# Mutating a nanobody against a DUF3107 protein

The target is a DUF3107 family protein from Actinomycetota.

Target sequence: MSDKLKAVIQLKGTSKEYTLEIENKSNFLEEIKIAIKENDIFEFSDDEGEYAIIGASISSIEFINPEGEKKAGF

Starting nanobody, numbered sequentially like the target: DVQLVESGGGSVQAGGSLRLSCAASGRTSSLRSVAWFRQAPGKEREFVVAIWLRIGSTSYADSVKGRFTISVDNAKDTVYLQMNSLKPEDTAVYYCAANPRYNADYSKARYWGLGTQVTVSS

Backbone model:
Amino acid sequence: MSDKLKAVIQLKGTSKEYTLEIENKSNFLEEIKIAIKENDIFEFSDDEGEYAIIGASISSIEFINPEGEKKAGF
Amino acid sequence: DVQLVESGGGSVQAGGSLRLSCAASGRTSSLRSVAWFRQAPGKEREFVVAIWLRIGSTSYADSVKGRFTISVDNAKDTVYLQMNSLKPEDTAVYYCAANPRYNADYSKARYWGLGTQVTVSS
Repeated sequence: MSDKLKAVIQLKGTSKEYTLEIENKSNFLEEIKIAIKENDIFEFSDDEGEYAIIGASISSIEFINPEGEKKAGF
Repeated sequence: DVQLVESGGGSVQAGGSLRLSCAASGRTSSLRSVAWFRQAPGKEREFVVAIWLRIGSTSYADSVKGRFTISVDNAKDTVYLQMNSLKPEDTAVYYCAANPRYNADYSKARYWGLGTQVTVSS
């Protein structure tokens, strides 16, 4: 119901981005660090599907506050 | 795959305590999160608490904060829910849910137990 905090994952060597809802930045970043350190796959899901990305392919992460993507009536 | 079995439910007077267990079997090392949900008759299932297994962070519904505590015994692949200061409104079937993927919506968990009944009399 309420808007949630989101993260945008950008991959190396491409303009491909993944956007997902996250509970909080700290929890999410620790999962990402594990995927990068262990040369592992970060698996996540949303209402539209299930996804897997290679942790080492992540180039950047942007956080979007709940009101940053949606505007009331505008 | 993973199977979840809840236990520890029962009847107790208001103000009492119960400890629920969620025993996991199968490919349990793949799990990222475990959550407890509860459902009272005629109501929608509601979130109670979740824990992120690799980092230990927890999230509690406001209605149970300070009264309920989630914990994990990795050696037994078991998650516990300690419920203190129980109230009649805590009466429900309690479900354990687990997800092998990052998803902030705990209700989308991949694995669910069959539930254990908790009844709190006034």

All structures and outcomes here were computed rather than measured, with each effect resting on how a structure prediction model scored the interface.

## Ala104Lys

Ala104Lys, in the nanobody's CDR3, was predicted to be deleterious. The alanine had rested against Ile22 and Glu23 in a target loop, and the lysine variant could not be placed reliably. A positive charge might seem to suit Glu23, but there may have been too little room for a long side chain.

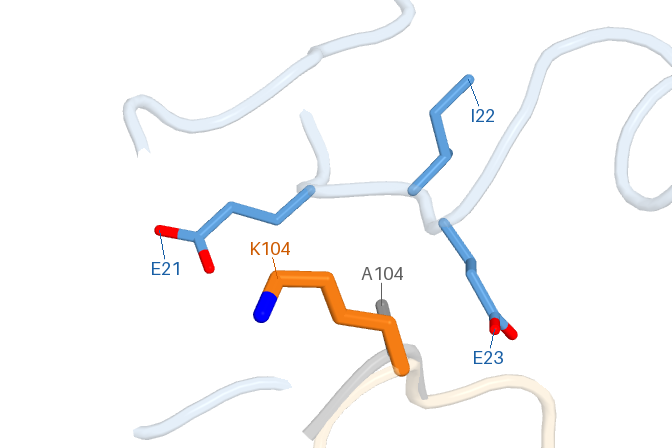
Ala104Lys beside target Glu21, Ile22 and Glu23, with the old side chain in gray, the new one in orange and target residues in blue. Each close-up shows one of several predicted models, with close polar atoms joined by dashes; only those that persist from model to model count as bonds in the text.

## Ile55Leu

Ile55Leu, in CDR2, gave a poorer predicted binder. Isoleucine had lain against Asn27 and Glu30 on the target's helix, whereas leucine left the binding pose uncertain. The two differ only in where they branch, which suggests that shape mattered here.

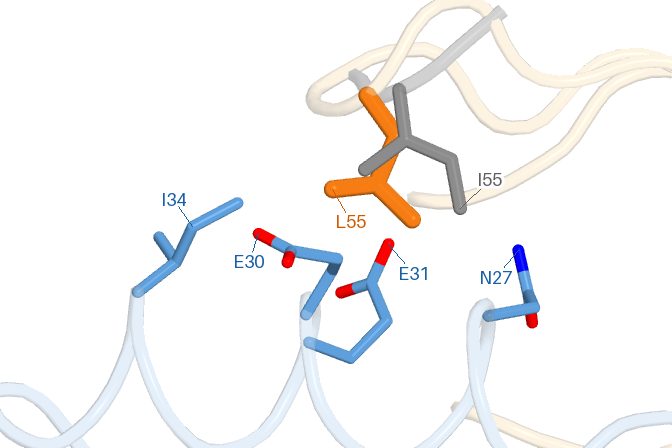
Ile55Leu with target Asn27, Glu30, Glu31 and Ile34.

## Arg54Trp

The neighboring CDR2 mutation Arg54Trp was far inferior by the score. Arginine had formed a salt bridge with target Glu31 and touched Ile34. No dependable pose emerged with tryptophan, whose rigid double ring may have been too bulky to sit against the helix.

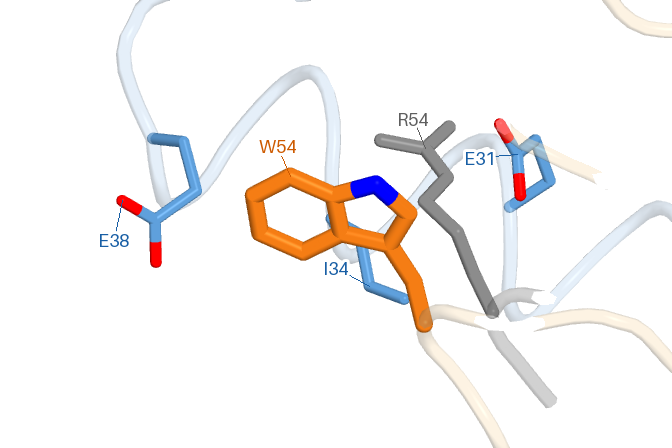
Arg54Trp with target Glu31, Ile34 and Glu38.

## Tyr106Leu

In CDR3, Tyr106Leu was predicted to destabilize the complex. Tyrosine had both leaned on target Glu23 and hydrogen-bonded to it. The variant's placement was uncertain, plausibly because a leucine side chain offers a carboxylate no polar partner.

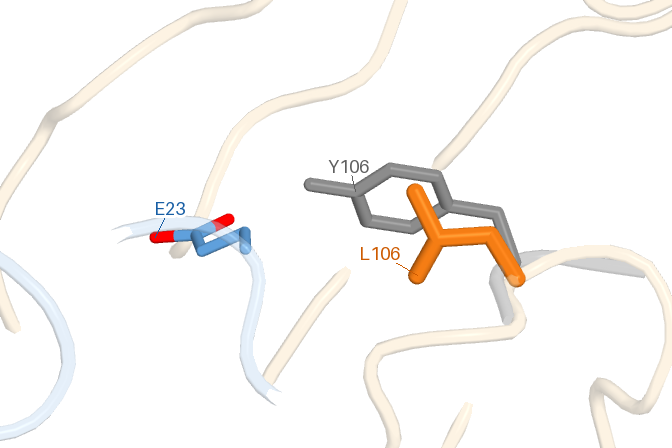
Tyr106Leu with target Glu23.

## Asn103Leu

Asn103Leu, also in CDR3, was inferior by the score. Asparagine had made hydrogen bonds to both the backbone and the side chain of Ser45, on a target strand. Leucine is similar in size but cannot supply those bonds, which may be why the model found no convincing pose.

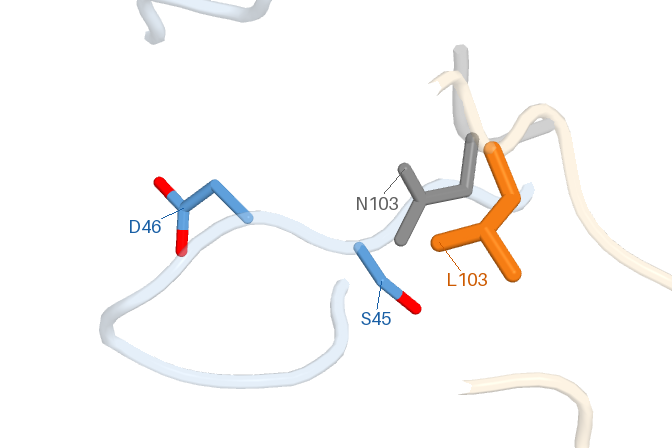
Asn103Leu with target Ser45 and Asp46.

## Arg32Tyr

Arg32Tyr, in CDR1, was predicted to be strongly beneficial and became the working design. Arginine had only grazed target Glu31. Tyrosine settled against Glu31 and Phe42 and hydrogen-bonded to the backbone of Glu43, so a ring with a polar tip seemed to suit this spot between helix and strand.

Elsewhere, binder Ile55 gained contact with Glu31, and binder Asp105 no longer sat near the like charge of target Asp47.

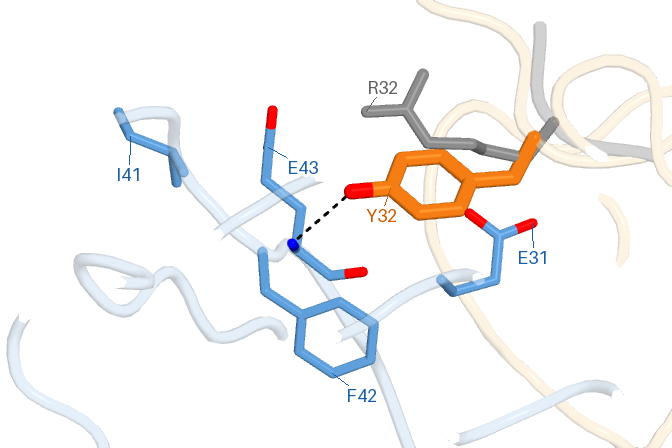
Arg32Tyr with target Glu31, Ile41, Phe42 and Glu43.

## Arg101Tyr

The CDR3 mutation Arg101Tyr was predicted to be neutral and was not kept. Arginine had lain across target Glu43, Phe44 and Glu50, forming salt bridges with both glutamates. Tyrosine touched the same residues plus Ser45 and hydrogen-bonded to Glu50, apparently making up for the lost charge pairs.

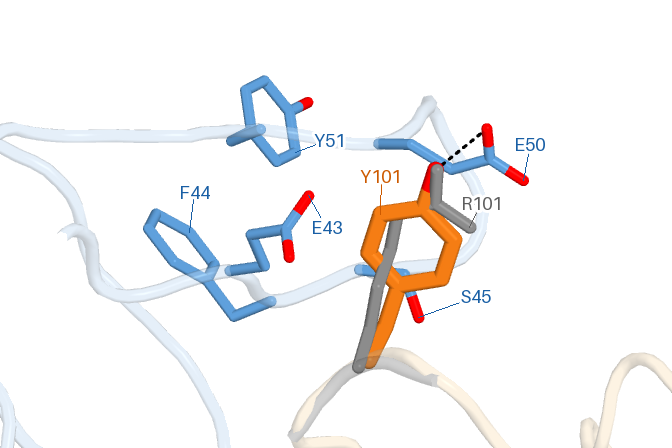
Arg101Tyr with target Glu43, Phe44, Ser45, Glu50 and Tyr51.

## Arg101Pro

Arg101Pro produced a much poorer predicted binder, with no reliable pose. Proline lacks the reach and polar tip that let arginine and tyrosine engage target Glu50. Its constrained backbone may also have disturbed binder Tyr102 next door, which paired with the target's strand.

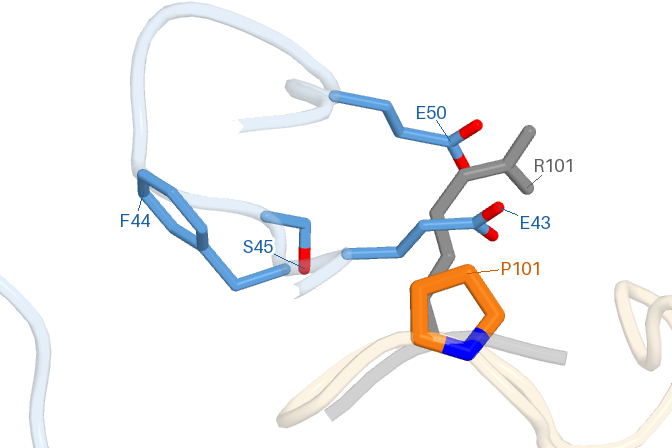
Arg101Pro with target Glu43, Phe44, Ser45 and Glu50.

## Asn103Asp

Asn103Asp was predicted to be deleterious. Aspartate kept the hydrogen bond to the side chain of target Ser45 but lost the one to its backbone, and a bond from binder Ser57 to target Asn27 did not compensate. The likely cause was the loss of asparagine's amide donor, perhaps compounded by adding negative charge near an acidic surface.

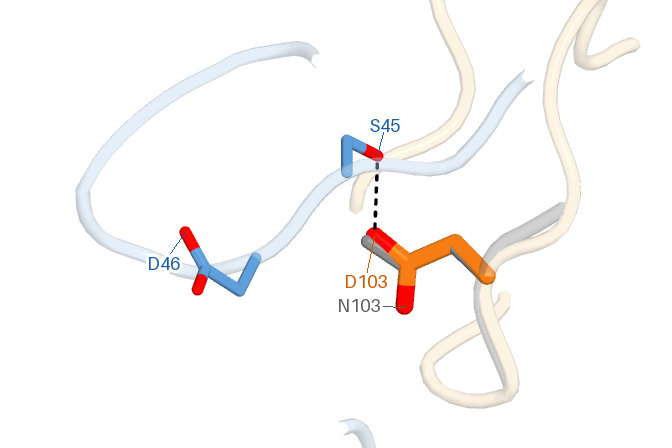
Asn103Asp with target Ser45 and Asp46.

## Trp52Arg

Trp52Arg, in CDR2, was predicted to stabilize the complex and joined Arg32Tyr in the working design. Tryptophan had hydrogen-bonded to target Glu23 and touched Asn27. Arginine lay against Glu23 and formed a salt bridge with it, probably a better match for that acidic loop residue.

Binder Ser57 bonded to target Asn27 and binder Ala104 reached target Glu21. Meanwhile, the binder's Tyr32 lost contact with Glu31, and its Ser59 and Tyr102 lost hydrogen bonds to Glu23 and Asn27, respectively.

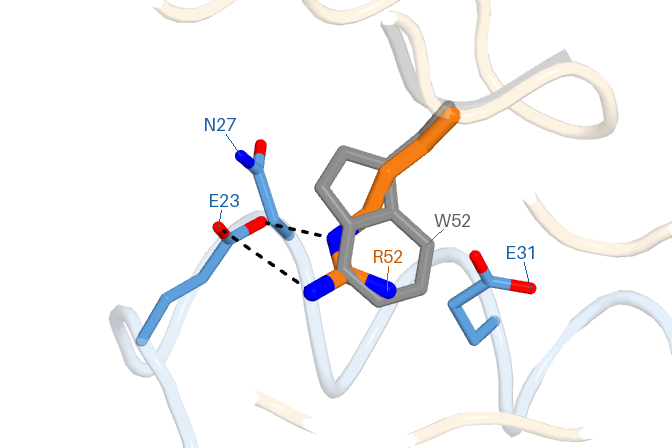
Trp52Arg with target Glu23, Asn27 and Glu31.

## Ile55Lys

Ile55Lys was predicted to be strongly deleterious. Isoleucine had by now been touching target Asn27, Glu30 and Glu31, yet lysine yielded no trustworthy pose despite the two nearby acids. As with leucine, the result suggested that a compact, beta-branched shape was what fitted here.

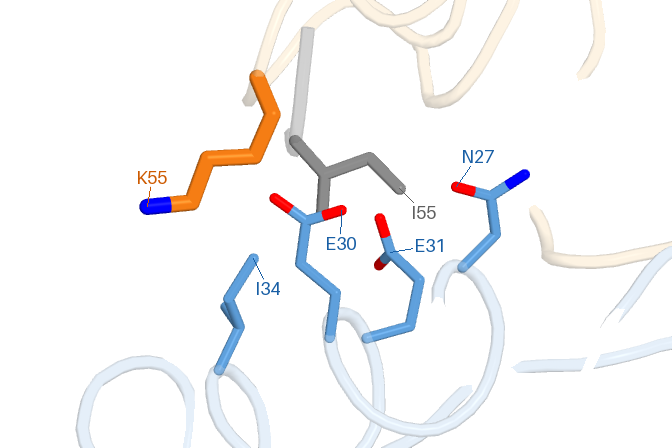
Ile55Lys with target Asn27, Glu30, Glu31 and Ile34.

## Arg54His

Arg54His was superior by the score and was carried forward. Arginine had touched target Ile34 and held Glu31 through a salt bridge and a backbone hydrogen bond. Histidine gave up both bonds and nestled against Glu31, Ile34 and Ala35, perhaps fitting where the larger tryptophan had not.

Binder Arg52 took over the charge pairing and now bridged both Glu23 and Glu31, with its close packing shifting to the latter. Binder Tyr32 also reached target Ala35, so the benefit may have come partly from these neighbors.

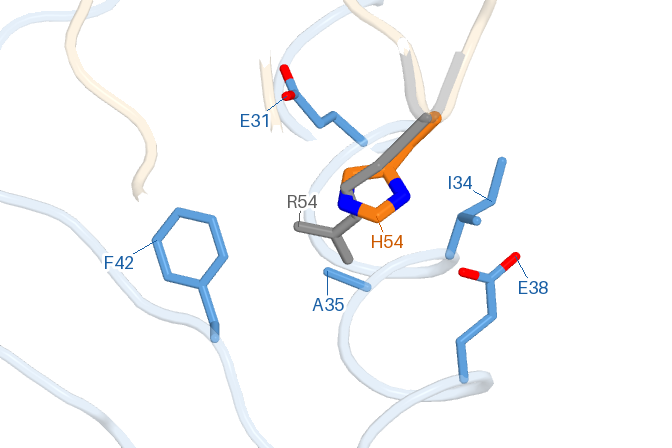
Arg54His with target Glu31, Ile34, Ala35, Glu38 and Phe42.

## Asn103Phe

Asn103Phe was predicted to destabilize the complex severely, and its pose was unresolved. Phenylalanine removed the amide that bonded to target Ser45 and added a bulky ring. Together with the leucine and aspartate results, this pointed to a need for a small side chain able to donate a hydrogen bond.

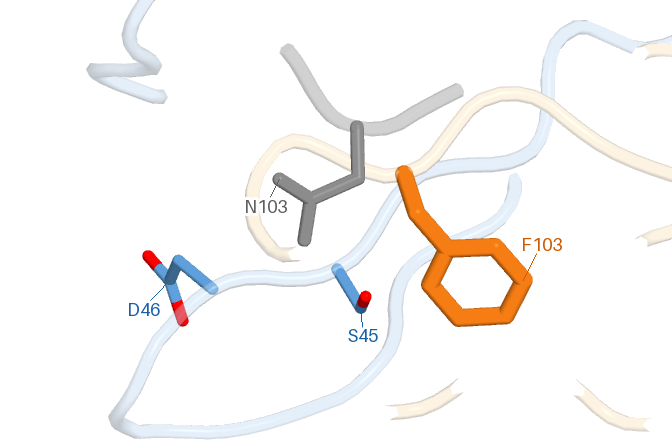
Asn103Phe with target Ser45 and Asp46.

## Pro100Gln

Pro100Gln, in CDR3, made a poorer predicted binder. Both residues only brushed target Glu43, although binder His54 lost its contact with target Ala35. The contacts explained little, and proline may simply have helped hold the loop in shape.

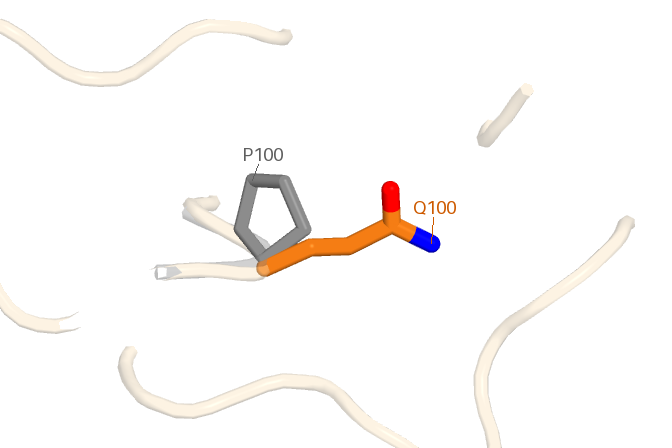
Pro100Gln, with no target residue close enough to be drawn.

## Tyr102Gln

Tyr102Gln, in CDR3, was far inferior by the score. Tyrosine had been lodged among target Leu20, Ile22, Phe28, Glu31, Phe42 and Phe44. It had also hydrogen-bonded to the backbone of Glu23, while its own backbone paired with those of Glu43 and Ser45. The glutamine variant could not be docked with confidence, presumably because a smaller, polar side chain could not fill this largely hydrophobic pocket.

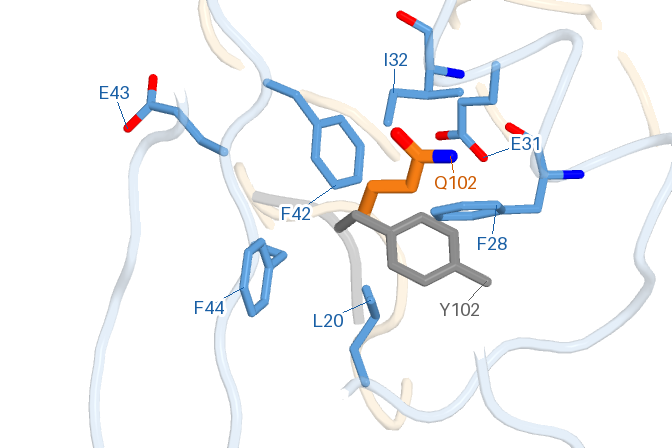
Tyr102Gln laid onto the earlier design's pose, with target Leu20, Phe28, Glu31, Ile32, Phe42, Glu43 and Phe44.

## Ile55Gly

Ile55Gly was predicted to be highly deleterious and left no credible pose. Glycine removed the side chain that had met target Asn27, Glu30 and Glu31, and may have loosened CDR2 as well. All three replacements tried here thus fell short of isoleucine.

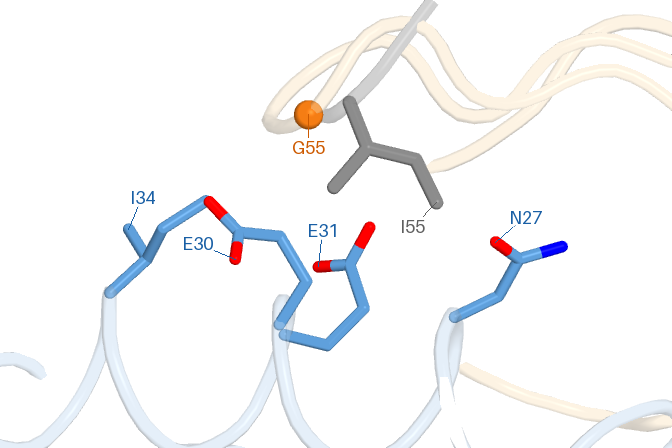
Ile55Gly with target Asn27, Glu30, Glu31 and Ile34.

## What the predictions favor

The best design was Arg32Tyr + Trp52Arg + Arg54His, a far better predicted binder than the starting nanobody, with a confidently modelled interface.

Final sequence: DVQLVESGGGSVQAGGSLRLSCAASGRTSSLYSVAWFRQAPGKEREFVVAIRLHIGSTSYADSVKGRFTISVDNAKDTVYLQMNSLKPEDTAVYYCAANPRYNADYSKARYWGLGTQVTVSS

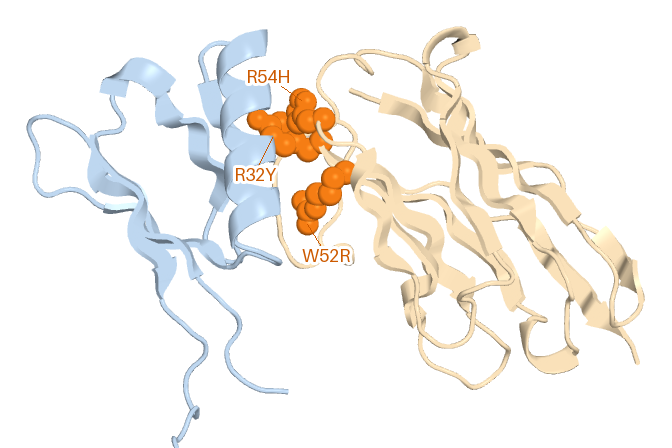
The final complex, with the target in pale blue, the binder in pale orange and the side chains that differ from the start as orange spheres.

The predictions favor an aromatic anchor, binder Tyr102, in the target's hydrophobic pocket, with its backbone paired to the target's strand. Beside it, binder position 103 needs a small amide for target Ser45, and position 101 a long side chain with a polar tip, arginine or tyrosine, for target Glu50. Pro100 and the small Ala104 are best retained.

Toward the target's helix, the preferred binder residues are tyrosine at 32, a modest histidine ring at 54 and isoleucine at 55. Arginine at 52 pairs with target Glu23 and Glu31, while Tyr106 gives Glu23 another polar partner. Binder Lys108 and Arg110 formed salt bridges with target Asp47 and Glu50 in the final model, though neither was mutated.

Although this target surface is acidic, the predictions favor positive charge only where it fits: lysine was deleterious at 55 and 104, and two of the three beneficial mutations removed an arginine. They also argue against tryptophan at 54, proline at 101, glutamine at 102, leucine at 106, and hydrophobic or acidic residues at 103.